Engineer: The target is a bacterial molybdopterin synthase sulfur carrier subunit: MIVEVRYFAVLRERAGLAAESVETAVGTAAELYDELAARHAFDLPRTLLRVAVNEEFADWSHRLSPGDRIVFIPPVAGG

The starting nanobody is: EVQLVESGGGLVQPGGSLRLSCAASGSTFSIYLMAWYRQAPGKGRELVAGISRNGRTYYADSVKGRFTISRDNAKNTLYLQMNSLRPEDTAVYYCAFLYFSWDHDKLEDYWGQGTLVTVSS

Modelled complex:
């Protein structure tokens, strides 16, 4: 399935891009973060992040749907 | 700009209850995703509870069934009801308001100064 991912703050800096369309076979937001953390060498554990799906808070067990708009939010972010 | 002021912290015995408040001033309350974080001595800050714009709530496993996040849009106030408190809940509690717009690629994160909760016999 394809989902849309956006990064902010340290995650944007590490990824070197603000947003990407991600083709993935994983089923949850947690699994997606782990996949992307390996790809981009993120070193922030999920316990320090918030995840939002379609502009609302989600938990890490959220089941991904095609076209989901996903943001991983570090605990300190500028405006 | 949003200004956040937490209150309601204090010393409580194990098994006790406290209600934290986070008063917000500034812009429209309803556009924010809201959360409570806590930071225990010598540890990192952790998410405790969150509430989305549509009212859906999220809780860390360590507090499920004991803590309740709620809000009063008329008073621009976020609440955390903490019941069955344990020594492990001792921390500085912070409220945080997040504005996020996908279409404008915008993220604004506002934090209060924190309120101390001590759970000790």
């Amino acid at each position: 399935m394809i989902v849309e991912v956006r990064y902010f703050a340290v995650l944007r800096e590490r990824a070197g891009l603000a947003a990407e369309s991600v083709e993935t076979a994983v089923g949850t937001a947690a699994e997606l973060y782990d996949e992307l953390a390996a790809r981009h060498a993120f070193d922030l554990p999920r316990t320090l992040l918030r995840v939002a799906v379609n502009e609302e808070f989600a938990d890490w067990s959220h089941r991904l749907s095609p076209g989901d708009r996903i943001v991983f939010i570090p605990p300190v972010a500028g405006g | 700009e949003v200004q956040l002021v937490e209150s309601g912290g204090g010393l409580v015995q194990p098994g006790g209850s406290l209600r934290l408040s986070c008063a917000a001033s500034g812009s429209t309350f309803s556009i924010y995703l809201m959360a409570w974080y806590r930071q225990a001595p010598g540890k990192g800050r952790e998410l405790v509870a969150g509430i989305s714009r549509n009212g859906r709530t999220y809780y860390a496993d360590s507090v499920k069934g004991r803590f309740t996040i709620s809000r009063d849009n008329a008073k621009n106030t976020l609440y955390l009801q903490m019941n069955s408190l344990r020594p492990e809940d001792t921390a500085v509690y912070y409220c945080a308001f997040l504005y996020f717009s996908w279409d404008h690629d915008k993220l604004e994160d506002y934090w209060g100064q924190g309120t101390l909760v001590t759970v000790s016999s």

Where does it sit?

Analyst: Across target strands bearing Arg6, Arg50, Val71 and Ile73, and loops bearing Phe8, Glu55, Glu56 and Phe57. Numbering is sequential along each chain, with no antibody scheme. All structures and binding outcomes here are computed, not measured. Each step is compared with the reference, the best design so far.

Engineer: Is L33Y+N54V likely to harm binding?

Analyst: No, likely neutral. In CDR1, Tyr33 rests against target Phe57 as leucine did. In CDR2, Asn54 only grazed target Glu56, so valine gives up little. The reference stays.

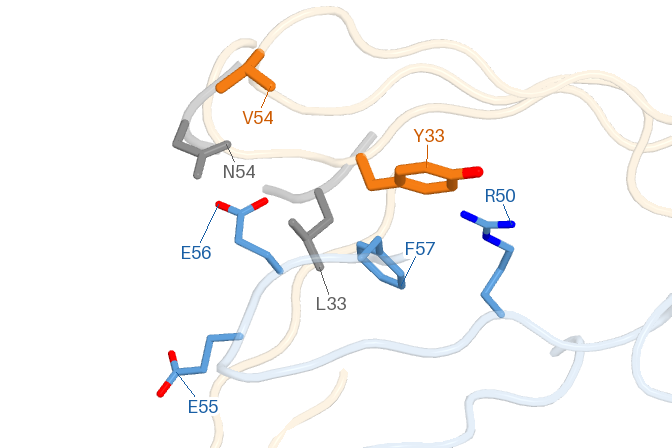
L33Y+N54V near target Glu55, Glu56 and Phe57, with old side chains gray, new ones orange and target residues blue. Each close-up shows one of several predicted models, with close polar atoms joined by dashes; the description keeps to bonds found in a majority of the models.

Engineer: Is L33I+G50Y+R56I harmful or helpful to the complex?

Analyst: Neither; the prediction is roughly neutral. Binder Ile33 and Tyr50 both meet target Phe57, while Ile56 drops arginine's faint contact with it. Binder Ser52 loses its hydrogen bond to that residue's backbone, perhaps offsetting the added packing.

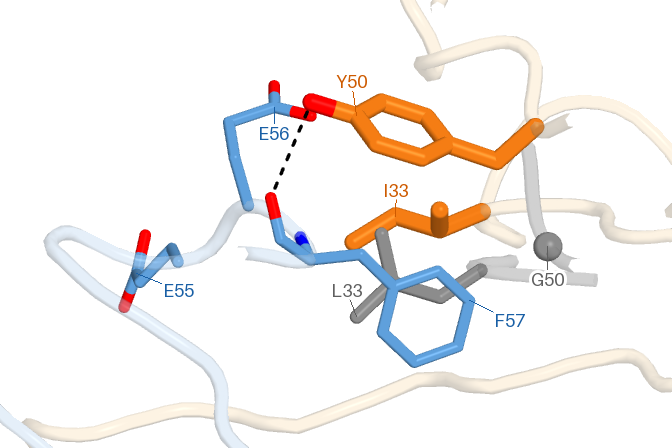
L33I+G50Y beside target Glu55, Glu56 and Phe57.

Engineer: Is the L107E variant a weaker or stronger partner?

Analyst: Weaker, the model suggests. Leu107 in CDR3 lay against target Phe8, and with glutamate no reliable binding arrangement emerges. A charge probably suits that aromatic surface poorly.

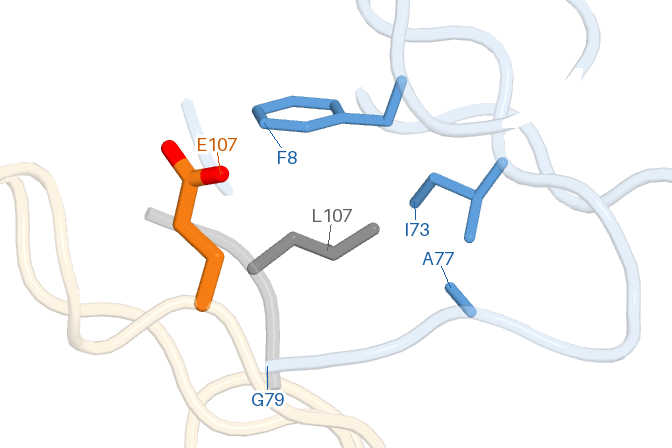
L107E laid onto the earlier design's pose, near target Phe8 and Ile73.

Engineer: Would M34S hurt binding?

Analyst: No, it is likely neutral. Either side chain at this CDR1 position merely brushes target Phe57. Some CDR2 polar contacts disappear and binder Phe100 reaches target Ala52, but the reference stands.

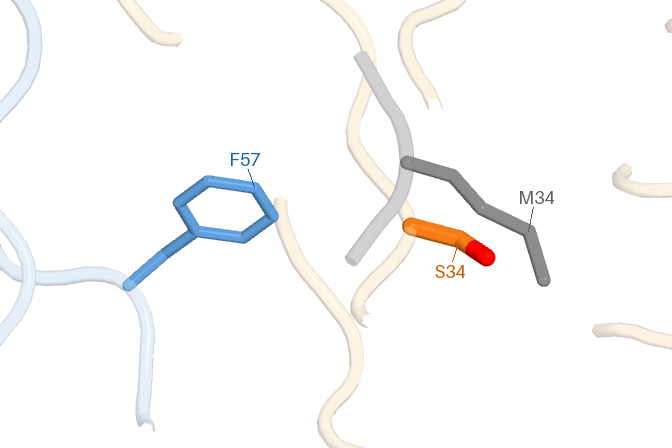
M34S with target Phe57.

Engineer: Does R53T+L98E+D105T harm or help?

Analyst: It is predicted to harm, leaving the placement uncertain. Binder Arg53 formed salt bridges with target Glu55 and Glu56, Leu98 covered target Ile73, and Asp105 paired with target Arg6 and Arg12. Either the lost charge pairs or the acid beside Ile73 could be responsible.

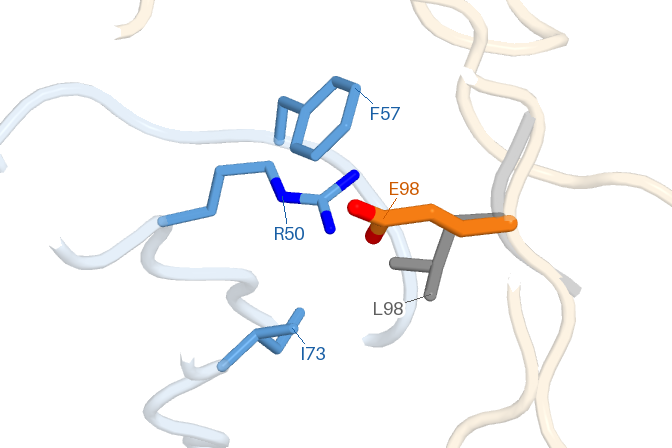
L98E laid onto the earlier design's pose, near target Arg50, Phe57 and Ile73.

Engineer: Does F100E make a weaker or stronger partner?

Analyst: Weaker in the prediction, with no dependable docking. The ring of binder Phe100 nestled against target Phe8, Glu55 and Val71. Glutamate would put a charge on hydrophobic surface and beside another acid, both plausible costs.

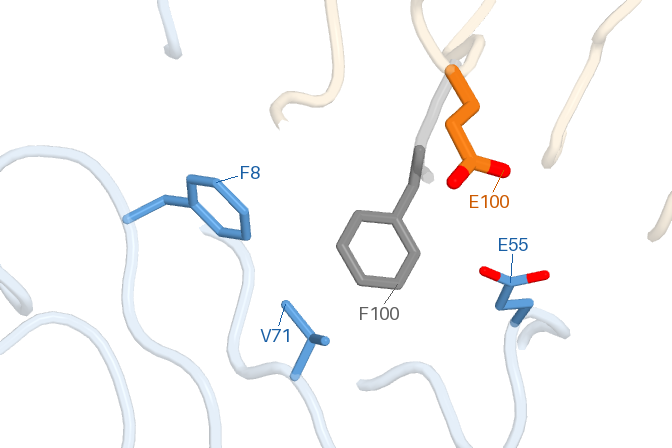
F100E laid onto the earlier design's pose, near target Phe8, Glu55 and Val71.

Engineer: Is Y59G+D109F likely to be harmful?

Analyst: No, likely beneficial, and it becomes the reference. In CDR3, Asp109's salt bridge to target Arg50 gives way to Phe109 packing against target Ile73 and Val76. Binder Trp111 also reaches Val76. In CDR2, Tyr59 had no steady contact, and glycine just skims Arg50. The hydrophobic cover may outweigh the charge pair, though this step cannot separate the edits.

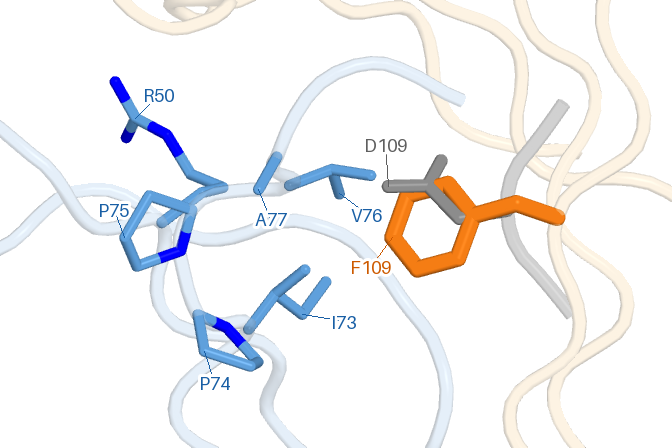
D109F near target Arg50, Ile73 and Val76.

Engineer: Is L107I harmful or helpful?

Analyst: Harmful, by prediction, so the reference holds. Binder Leu107 now spans target Phe8 and Ile73, whereas isoleucine keeps only Phe8. Branching closer to the backbone may shorten its reach in this pose.

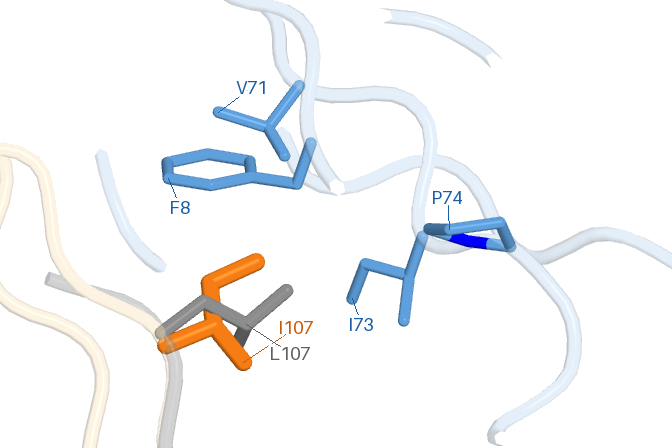
L107I near target Phe8, Val71 and Ile73.

Engineer: Is the Y58R+F100Y+L107I variant weaker or stronger?

Analyst: Much stronger in the model, and all three edits enter the reference. The pose shifts. Binder Tyr58 lay along target Phe57, Ala58 and Asp59, while Arg58 forms a salt bridge with target Glu56. Binder position 100 goes from touching target Glu55 and Val71 to touching Phe8 and Val71, and binder Ala35 meets target Phe57. Ile107 again keeps only Phe8. Since L107I alone was unfavorable, the gain presumably needs one or both of its companions.

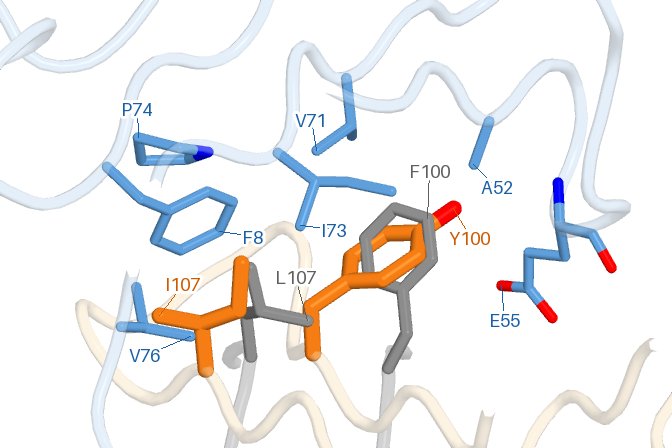
F100Y+L107I near target Phe8, Glu55, Val71 and Ile73.

Engineer: Is L33F+L98F+D103S likely to damage binding?

Analyst: Yes, likely severely. Binder Leu98 bridged target Phe57 and Ile73, but Phe98 hardly reaches Phe57 and leaves Ile73. Phe33 keeps target Phe57 but loses Glu55, and position 103 stays marginal. The pose moves, taking binder Ala35 and Tyr37 off Phe57. The larger rings may crowd this area, though no edit is isolated.

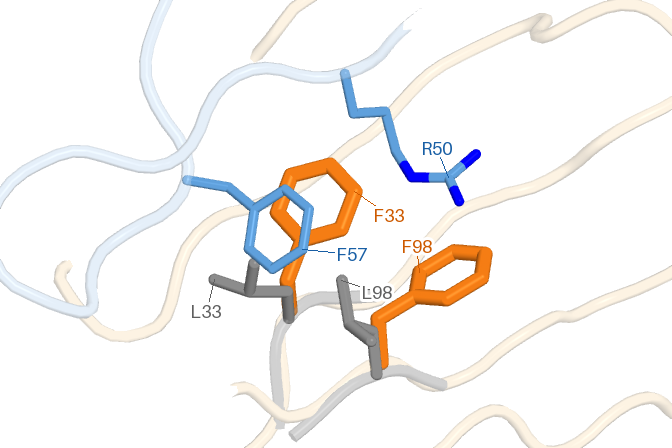
L33F+L98F near target Arg50 and Phe57, with the old binder laid onto the new pose.

Engineer: Does F109L harm or help the complex?

Analyst: It is expected to help, and becomes the reference. In the current pose, binder Phe109 touches target Arg50, Phe57 and Ile73. Leucine retains Phe57, and its backbone hydrogen bonds to that of target Gly79. Binder Ile107 now reaches Ile73, so the smaller hydrophobic side chain may let CDR3 settle more closely.

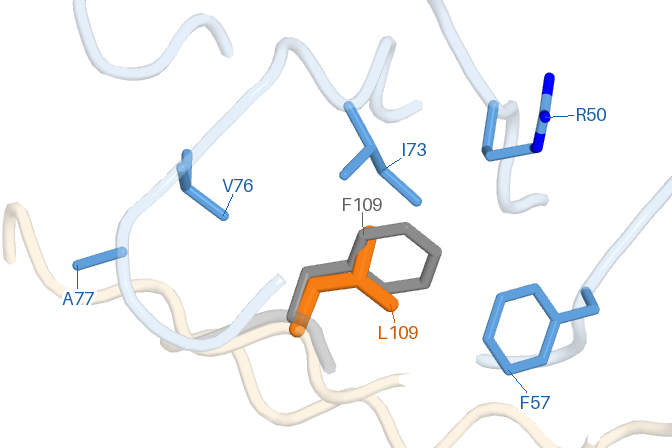
F109L near target Arg50, Phe57 and Ile73.

Engineer: Is A96E+H104Q+K106M a weaker or stronger partner?

Analyst: Far weaker, the prediction says. Binder Ala96 lightly touched target Phe57, and Glu96 instead forms a salt bridge with target Arg50. Gln104 loses histidine's backbone hydrogen bond to target Arg6, while position 106 still only grazes target Phe8. The pose shifts, and framework Tyr37 and Leu47 leave Phe57. The new charge pair apparently cannot compensate.

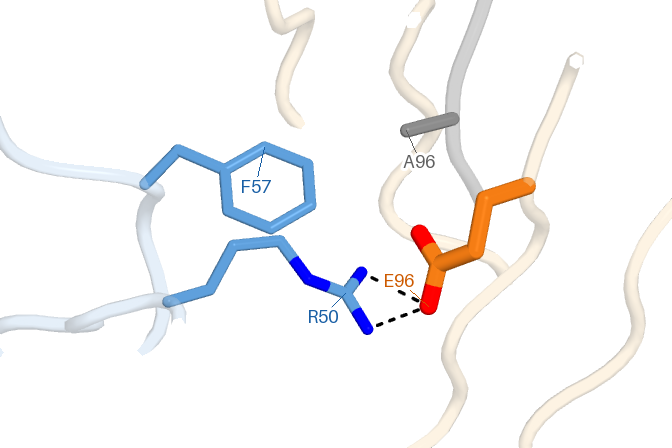
A96E beside target Arg50 and Phe57.

Engineer: Would Y99R be harmful to binding?

Analyst: Yes, likely very harmful. Neither side chain makes steady contact with the target, so direct contacts do not explain it. Binder Tyr100 loses its hydrogen bond to target Glu55's backbone, and Trp102 leaves target Ile70 and Val71. Tyr99 may support the shape of CDR3.

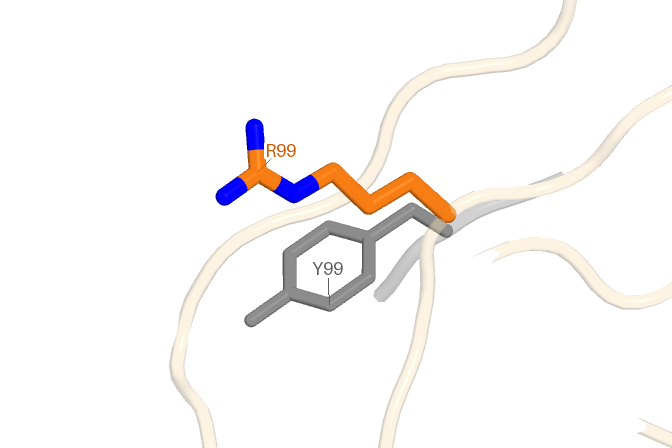
Y99R, with no target residue close enough to be drawn.

Engineer: Is L109D harmful or helpful?

Analyst: Very harmful, as modelled. Restoring the binder's original aspartate recovers the salt bridge to target Arg50 and adds packing and a hydrogen bond at target Val76. But leucine's contacts with target Phe57 and Gly79 go. With the earlier edits here, this suggests that hydrophobic fit matters more than pairing with Arg50.

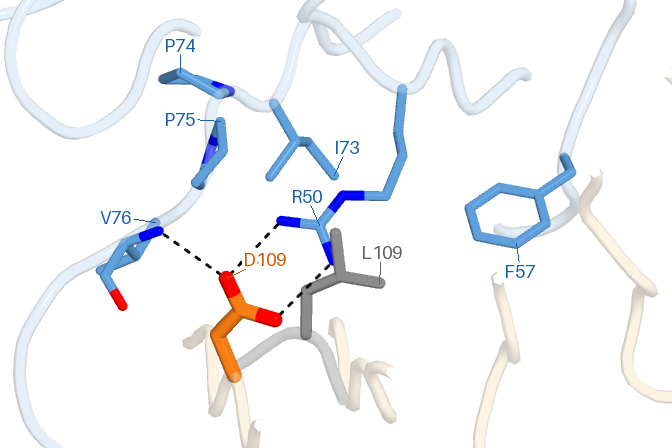
L109D near target Arg50, Phe57 and Val76.

Engineer: Is L98K+Y100P+L109T weaker or stronger?

Analyst: Far weaker by prediction, with no trustworthy placement. The binder's leucines covered target Phe57 and, for Leu98, Ile73, while Tyr100 lay against target Phe8, Glu55 and Val71. Lysine adds charge, proline removes a ring and constrains the backbone, and threonine is small and polar. Any could contribute.

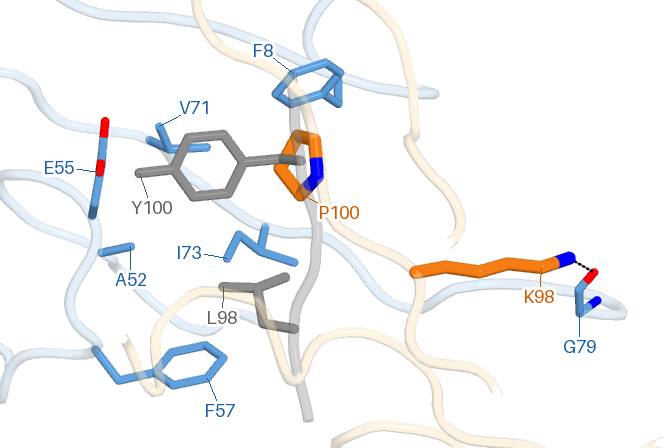
L98K+Y100P laid onto the earlier design's pose, near target Phe8, Phe57, Val71 and Ile73.

Engineer: Is L33I+K106H likely to hurt?

Analyst: No, likely neutral, so the reference remains. Binder Ile33 keeps leucine's contacts with target Glu55 and Phe57 and adds Glu56. His106, like lysine, only brushes target Phe8. The packing is largely preserved.

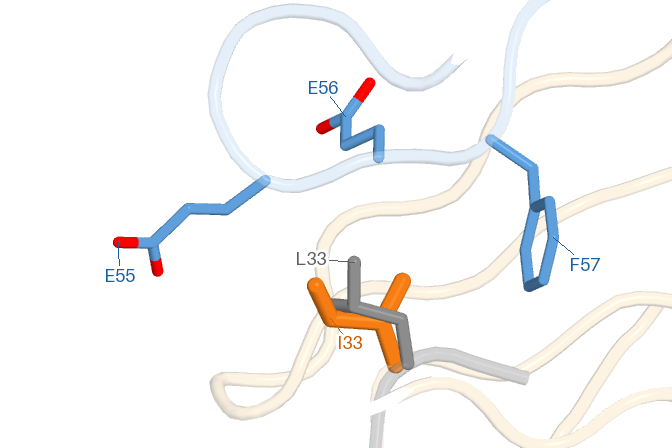
L33I beside target Glu55, Glu56 and Phe57.

Engineer: Which design is best overall?

Analyst: The one carrying Y58R+Y59G+F100Y+L107I+D109L, predicted to be far better than the start, with a confidently modelled interface: EVQLVESGGGLVQPGGSLRLSCAASGSTFSIYLMAWYRQAPGKGRELVAGISRNGRTRGADSVKGRFTISRDNAKNTLYLQMNSLRPEDTAVYYCAFLYYSWDHDKIELYWGQGTLVTVSS

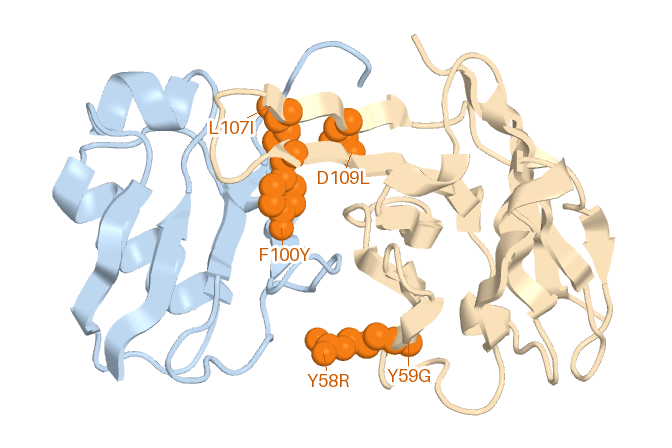
The whole final complex, with the target pale blue, the binder pale orange and side chains that differ from the start as orange spheres.

Engineer: What does this target want from a binder?

Analyst: The predictions favor hydrophobic cover over target Phe57, Ile73, Phe8 and Val71. On the binder, that means leucine at 98 and 109, an aromatic ring at 100, and an aliphatic side chain at 107, where the best shape may depend on the pose. Ala35, Tyr37 and Leu47 also surround Phe57. Binder Trp102, never edited, lies across the target strands bearing Arg6 and Val71, and Tyr99 is worth keeping despite its lack of contact.

In the best design, binder Arg53 pairs with target Glu55, and binder Arg56 and Arg58 with target Glu56. Binder positions 33, 34 and 54 tolerated some changes.

The predictions disfavor acids at binder positions 100, 107 and 109, and arginine at 99. Bulk or charge at 98 also looks risky, though it appears only in combined edits. Neither variant that gained a salt bridge to target Arg50 while losing packing against Phe57 fared well, so the predictions favor keeping that packing.